# Mutating a minibinder against a DUF6265 domain-containing protein

The target is a DUF6265 domain-containing protein from a Flavobacteriales bacterium.

Target sequence: MSKRGFLILLPLSFWACGSPERPTATVTTDPLGKYRTLIGEWVDSTSSPHYTSYERWTAEGDTAMQGFGHVIANGDTVFIEDLRLSMVNDRVVYSARVGTQNNGNWVPFTAETTGADTLMFENSEHDFPQCITYIRDRTGTWNVRVTGTELGKDRSEEFTFRPR

Starting binder: IVMNDFSLFIFIIRAIDDDALADELVSKIAFIFKNSDKFKNKKDLAEEIIKTLREFYKENGLDEEILKEVIKETREKLKKQ

Predicted complex (target, then binder):
């Protein structure tokens, strides 16, 4: 591949959340570990003036967490999403279900091994997104990015979730 | 958040440069998405969104080339569901 442009040194593949050489997350003595930092109630009221997004997570025993997301636009709940983190075959799996749209189909995303402030989930078989990334910053904010390729085009959406 | 419909909703809103017009379109499109389970199939849902977009663009003198792109995206995203 020609790398004659000034962007040749963009290795990188970090836009490609799913670096294939990262090990997948494995079971530990606390299988959910750092993923418990999602527990809480979160709001994004700054990514758009036209809608507000909410996400909440609660513990489900020692090996799973329940989540729920919803979007308010013009005073109405317009989107809802059931979420779950759980152990499946010794892997942490982030699962999402779009409530009223898809006959209740769950879409699983497998956790990738990342640093303590980053939760990264990947499903290369999904149309969009293929990657979901939660990055915790020093203010306690989750910076969330959903990324992937849709119809041959790179797409991303970003959310800024602060404690509610 | 894993939502094809939300991604489409965001795309539709972002195509409108004026915040007041975008808010007006939001109220119309949000109603359709809120009631999406009342459509027989995704094609009927897409056509209702497209009808609303055409009326809105016409009423407000908005760019027809942008409308064409938004209609294309609406059909493509909902076809996959």
């Amino acid at each position: 591949m020609s790398k004659r442009g000034f962007l040749i040194l963009l290795p990188l593949s970090f836009w490609a959340c799913g670096s294939p050489e990262r090990p997948t997350a494995t079971v530990t003595t606390d299988p959910l570990g750092k993923y418990r930092t999602l527990i809480g109630e979160w709001v994004d009221s700054t990514s758009s003036p036209h809608y507000t997004s909410y996400e909440r997570w609660t513990a489900e025993g020692d090996t799973a967490m329940q989540g729920f997301g919803h979007v308010i636009a013009n005073g109405d709940t317009v989107f809802i999403e059931d979420l779950r983190l759980s152990m499946v075959n010794d892997r942490v799996v982030y699962s999402a279900r779009v409530g009223t749209q898809n006959n209740g189909n769950w879409v699983p995303f497998t956790a990738e091994t990342t640093g303590a402030d980053t939760l990264m989930f990947e499903n290369s078989e999904h149309d969009f997104p293929q990657c979901i990334t939660y990055i915790r910053d020093r203010t306690g904010t989750w910076n969330v990015r959903v990324t992937g390729t849709e119809l041959g085009k790179d797409r991303s959406e970003e959310f800024t979730f602060r404690p509610r | 958040i894993v939502m094809n419909d939300f991604s489409l909703f965001i795309f539709i809103i972002r195509a409108i440069d004026d915040d007041a017009l975008a808010d007006e379109l939001v109220s119309k499109i949000a109603f359709i998405f809120k009631n999406s389970d009342k459509f027989k199939n995704k094609k009927d849902l897409a056509e209702e969104i497209i009808k609303t977009l055409r009326e809105f663009y016409k009423e407000n003198g908005l760019d027809e080339e942008i409308l064409k792109e938004v209609i294309k995206e609406t059909r493509e995203k909902l076809k996959k569901q």

All structures and outcomes here come from a structural model and, though plausible, have not been checked by experiment.

## Variant 1

With the starting binder as the reference, what does I13S/F33H/S36I do in helices 1 and 2?

Prediction: The variant scores below the reference and is set aside. Binder Ile13 lies against target His50, whereas serine hydrogen-bonds to target Ser48. Binder His33 loses the phenylalanine's contact with target Phe79, and Ile36 cannot keep the serine's hydrogen bond to target Gln101. Lost nonpolar packing may contribute, but no mutation is isolated.

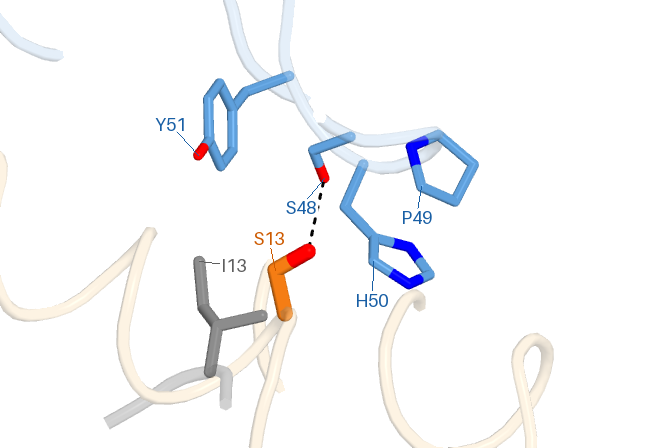
I13S beside target Ser48, Pro49, His50 and Tyr51, with the old side chain gray, the new one orange and target residues blue. These views use one predicted model apiece and draw its polar contacts as dashes; the text goes by what most predictions agree on, which may be fewer bonds.

## Variant 2

How does I1V/V2I/N4Q/F9N, in the N-terminal loop and helix 1, fare?

Prediction: A much weaker binder is expected, and the reference stays. The model cannot place this variant reliably. The loop changes are conservative, while F9N removes a ring that rests on target Ala73 and Phe79, making it a plausible but unproven cause.

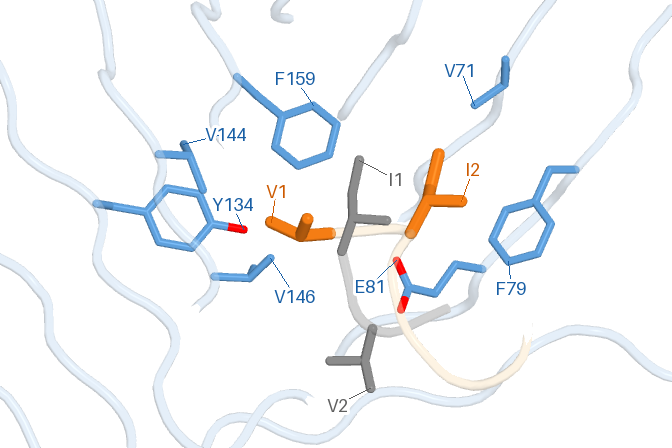
I1V/V2I near target Phe79, Glu81, Tyr134 and Phe159.

## Variant 3

What follows from I1P alone, at the binder's N-terminus?

Prediction: It outperforms the reference in silico and replaces it. Ile1 only grazes the target, whereas proline settles against target Val144 and Phe159. Binder Asn4 also gains a backbone hydrogen bond to target Gln101, and binder Ile13 reaches target Tyr51. The compact, rigid ring probably seats the terminus better on this nonpolar patch.

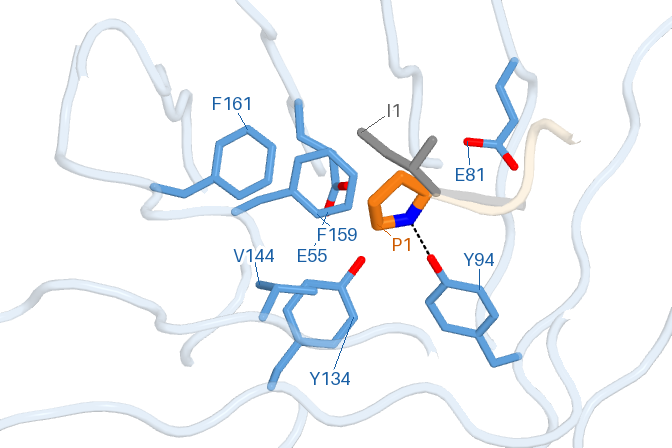
I1P among target Tyr134, Val144, Phe159 and Phe161.

## Variant 4

What is the effect of F11Y/I16V/A22K, spanning helix 1, the next loop and helix 2?

Prediction: Predicted binding is essentially unchanged, so the reference is kept. Binder positions 11 and 16 make no lasting target contact before or after, and Lys22 leans on target His50 as alanine does. Small gains and losses elsewhere apparently balance.

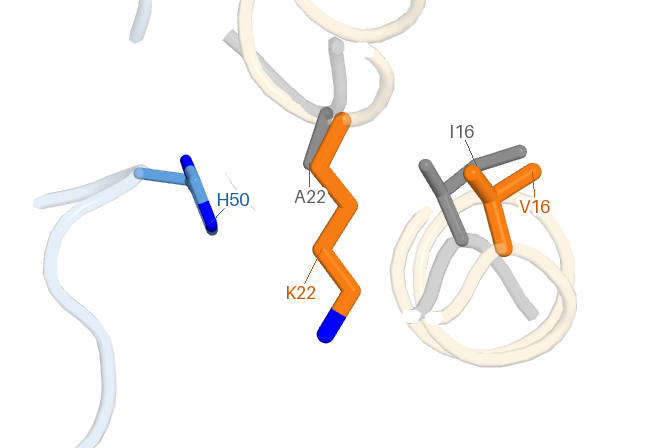
I16V/A22K with target His50.

## Variant 5

Where does P1N/F9Y/R14A/S27R, across the terminus and first two helices, land?

Prediction: It falls far below the reference and is dropped. No dependable complex emerges. The mutations remove the terminal proline, add a hydroxyl to the binder ring touching target Tyr51, Ala73 and Phe79, and eliminate binder Arg14's salt bridge to target Glu157. Binder Ser27 has little contact to lose. Their separate costs are unknown.

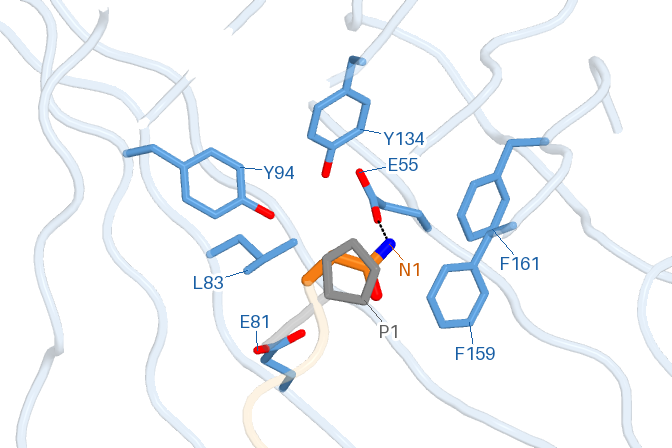
P1N near target Glu55, Glu81, Tyr134 and Phe159.

## Variant 6

What happens with F6E in helix 1?

Prediction: Predicted binding is sharply reduced, and the reference holds. Binder Phe6 sits among target Tyr51, Val71, Phe79 and Phe159, and with glutamate the model finds no convincing arrangement. Burying a charge among these largely nonpolar side chains is probably too costly.

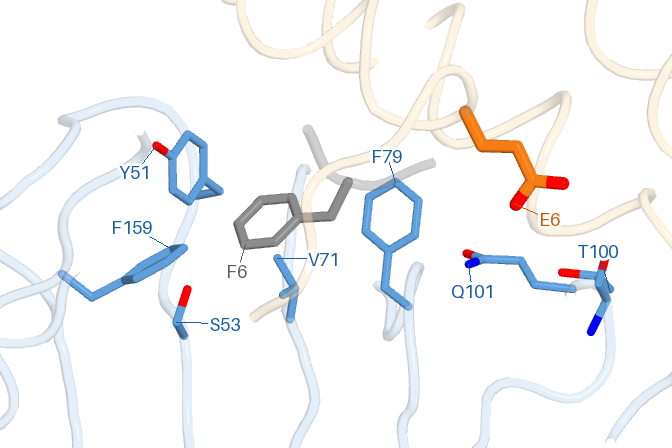
F6E, with the variant laid onto the reference's pose, among target Tyr51, Val71, Phe79 and Phe159.

## Variant 7

How does V26G/F33M/K77L, in helices 2 and 4, compare?

Prediction: The variant underperforms badly in silico and is not kept. Binder Leu77 touches target Glu150 and Leu151 but gives up the lysine's salt bridge to Glu150. Binder Met33 loses contact with target Phe79, and binder Val2 slips away from target Pro129 and Ile132. Binder position 26 has only faint contacts either way, though glycine may loosen its helix.

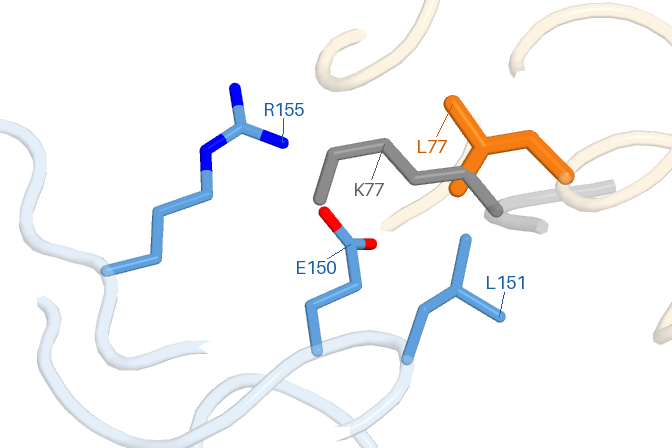
K77L beside target Glu150, Leu151 and Arg155.

## Variant 8

What comes of P1S/I10Y/D23L/E76L, spread over the terminus and three helices?

Prediction: This is expected to be a far weaker binder, leaving the reference in place. Its position on the target is uncertain. Besides replacing the proline, it enlarges binder Ile10, which fits against target Tyr51 and Glu157, and removes binder Asp23's hydrogen bond to target His50. Binder Glu76, beside target Leu151, also loses its charge. Any of these could contribute.

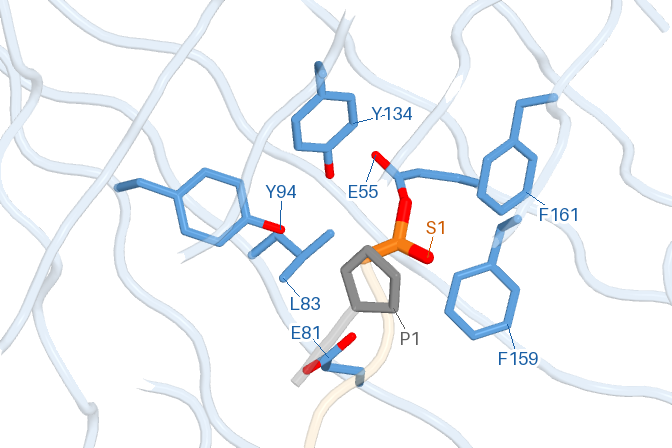
P1S near target Glu55, Glu81, Tyr134 and Phe159.

## Variant 9

What does R14K do in helix 1?

Prediction: The variant scores level with the reference, which stays. Lysine makes the same salt bridge to target Glu157 as arginine, suggesting that either positive side chain serves.

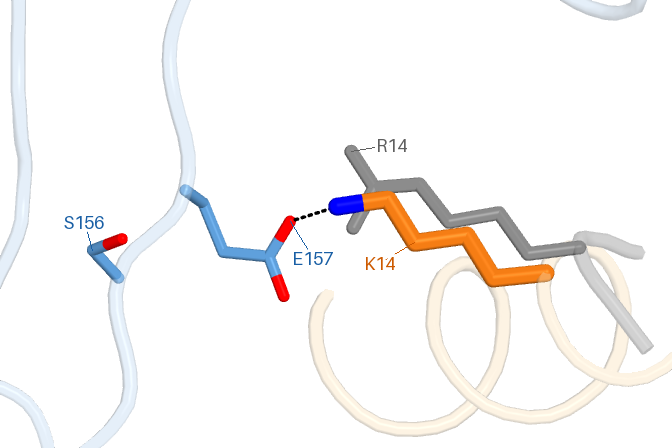
R14K beside target Ser156 and Glu157.

## Variant 10

How does the binder respond to V2I/N4G/A30S, in the N-terminal loop and helix 2?

Prediction: Predicted binding is improved, and this becomes the reference. Binder Ile2 keeps the backbone hydrogen bond to target Glu81 and contact with target Ala96 and Phe109, while trading target Pro129 and Ile132 for Val107 and His126. Binder Gly4 loses the backbone bond to target Gln101. Binder Ser30 hydrogen-bonds to target Asn74 and Asp76, a polar edge that alanine can hardly use. The credit cannot be divided, but V2I, also present in variant 2, is evidently tolerable.

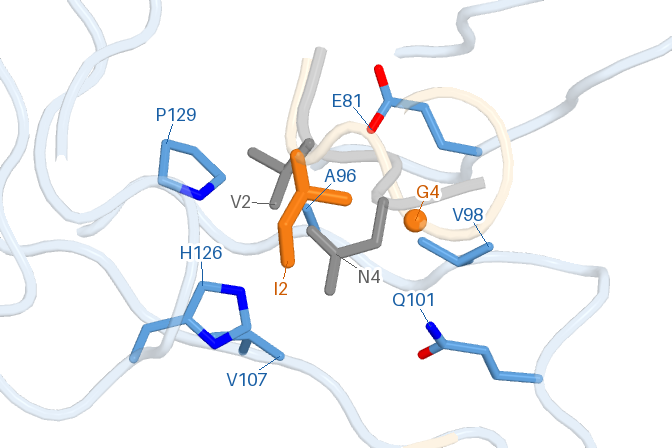
V2I/N4G near target Glu81, Ala96, Gln101, Val107 and His126.

## Variant 11

What changes with I2M in the N-terminal loop?

Prediction: It performs about equally in silico, so Ile2 remains. Methionine keeps isoleucine's contacts and adds target Val98, while binder Ser7 loses a hydrogen bond to target Arg155. The pocket seems to accept either nonpolar shape.

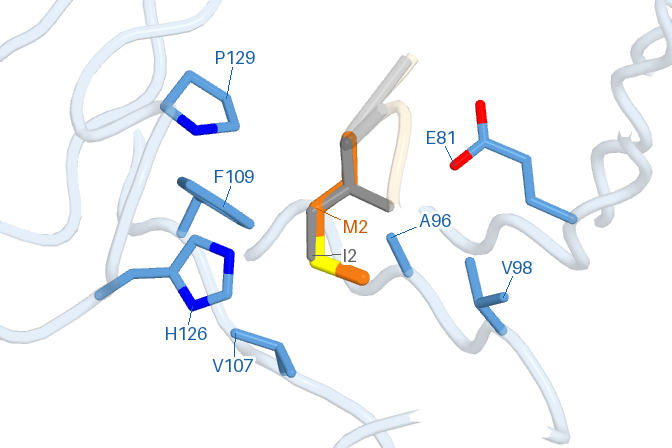
I2M among target Ala96, Val98, Val107, Phe109 and His126.

## Variant 12

What is the result of F6Y/S7T/D19N/D23Y in helices 1 and 2?

Prediction: It scores far below the reference and is discarded. Binder Tyr6 keeps target Val71 and Phe79 but loses Tyr51 and Phe159. Binder Thr7 touches target Phe128 in place of serine's hydrogen bonds to target Glu150 and Arg155. Binder Asn19 still bonds to target His50, while binder Tyr23 swaps its bond to His50 for one to the target's Pro49 backbone. Disturbed seating of helix 1 may explain the drop.

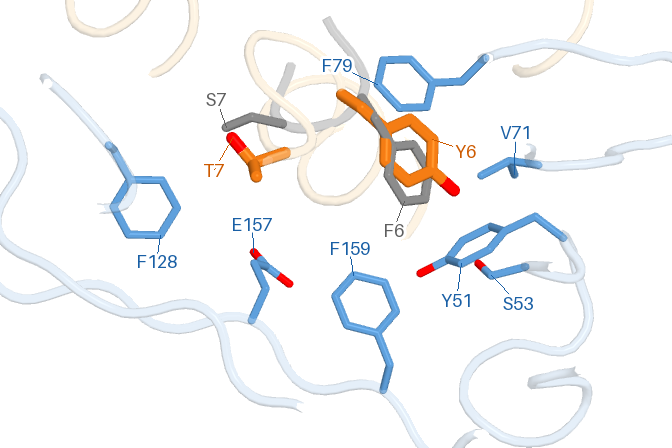
F6Y/S7T near target Tyr51, Val71, Phe79, Phe128 and Phe159.

## Variant 13

And F6Y/D19E/K34P, in the same helices?

Prediction: Much weaker binding is expected, and the reference is retained. Here binder Tyr6 keeps phenylalanine's contacts and adds a hydrogen bond to target Ser53, so lost packing there is not the explanation. Binder Glu19 leaves target His50 for Pro49. Binder Pro34 loses lysine's salt bridge to target Asp76 and may distort helix 2. Tyrosine is suspect in both variants carrying it at position 6, but is never tested alone.

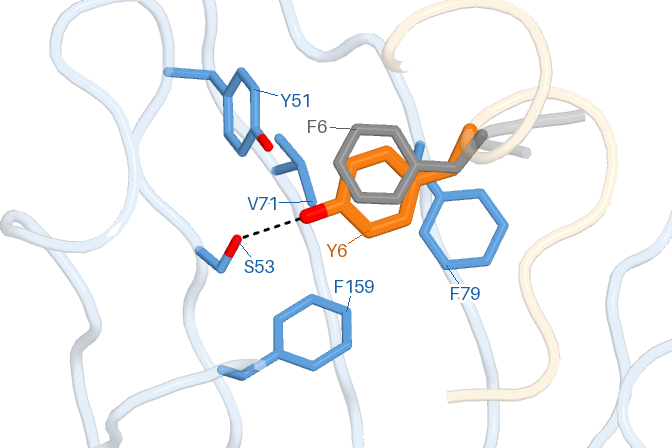
F6Y among target Tyr51, Ser53, Val71, Phe79 and Phe159.

## Variant 14

How does P1M/F6L/I10T, at the terminus and in helix 1, perform?

Prediction: It underperforms heavily in silico, so the reference stands. The model yields no trustworthy placement. Binder Pro1, Phe6 and Ile10 line a connected patch including target Phe159 and Tyr51, and altering them together may remove too much complementary surface.

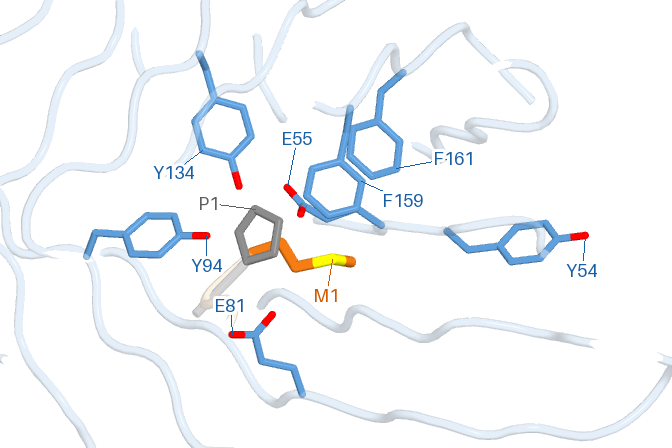
P1M near target Glu55, Tyr94, Tyr134 and Phe159.

## Variant 15

What about N41S, in a binder loop?

Prediction: Predicted binding is much the same, and Asn41 stays. Neither side chain makes sustained contact with the target, which fits the neutral result.

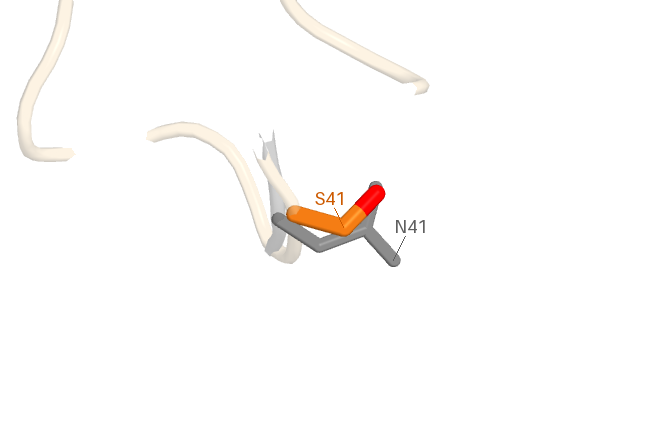
N41S, with no target residue close enough to draw.

## Variant 16

What does I2M/F6L/K34A/E73F do across the N-terminal loop and helices 1, 2 and 4?

Prediction: A stronger binder is expected, and the variant becomes the reference. Binder Met2 again reaches target Val98, a change that is neutral alone. Binder Leu6 keeps target Val71, Phe79 and Phe159 but loses Tyr51, so F6L need not cause the drop seen in variant 14. Binder Ala34 still touches target Asp76, without the salt bridge. Binder Phe73 trades glutamate's salt bridge to target Lys153 for packing against target Glu150 and Leu151, and binder Lys77 gains a salt bridge to target Asp127. Better seating of helix 4 is a plausible, unisolated cause.

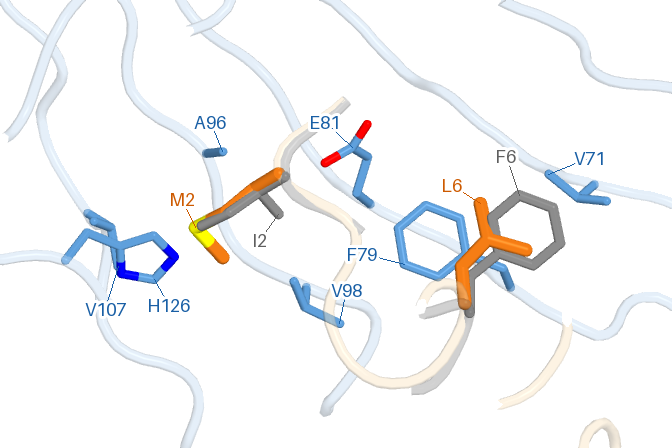
I2M/F6L near target Val71, Phe79, Ala96, Val98 and Val107.

## What the target favors

Variant 16 is the best overall, carrying I1P/V2M/N4G/F6L/A30S/K34A/E73F. It scores far above the starting binder, with a confidently modelled interface.

Final binder: PMMGDLSLFIFIIRAIDDDALADELVSKISFIFANSDKFKNKKDLAEEIIKTLREFYKENGLDEEILKEVIKFTREKLKKQ

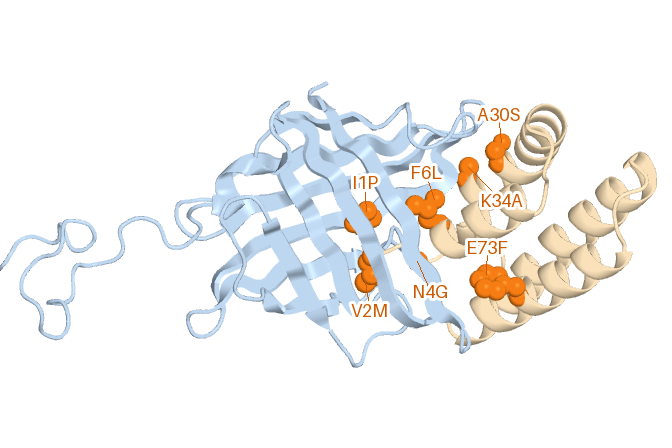
The final complex, with the target pale blue, the binder pale orange and side chains that differ from the start as orange spheres.

The predictions favor a nonpolar core built from the binder's N-terminus and helix 1. Proline at position 1, against target Phe159, is the only improvement shown in isolation. Position 2 suits valine, isoleucine or methionine near target Ala96 and Phe109, with its backbone bonded to target Glu81. Position 6 takes phenylalanine or, in the final setting, leucine against target Val71, Phe79 and Phe159. Binder Phe9, Ile10 and Ile13 extend this core over target Tyr51.

Around the core, the favored designs use polar partners: binder Ser7 for target Glu150 and Arg155, a positive residue at binder position 14 for target Glu157, binder Asp19 and Asp23 for target His50, and binder Ser30 for target Asn74 and Asp76. On helix 4, Phe73 covers target Leu151 while Lys77 pairs with target Asp127 and Glu150.

The clearest thing to avoid is glutamate at binder position 6. Tyrosine there, polar replacements at positions 9, 10 and 13, and glycine or proline within helix 2 also accompany poorer predictions, though always alongside other mutations.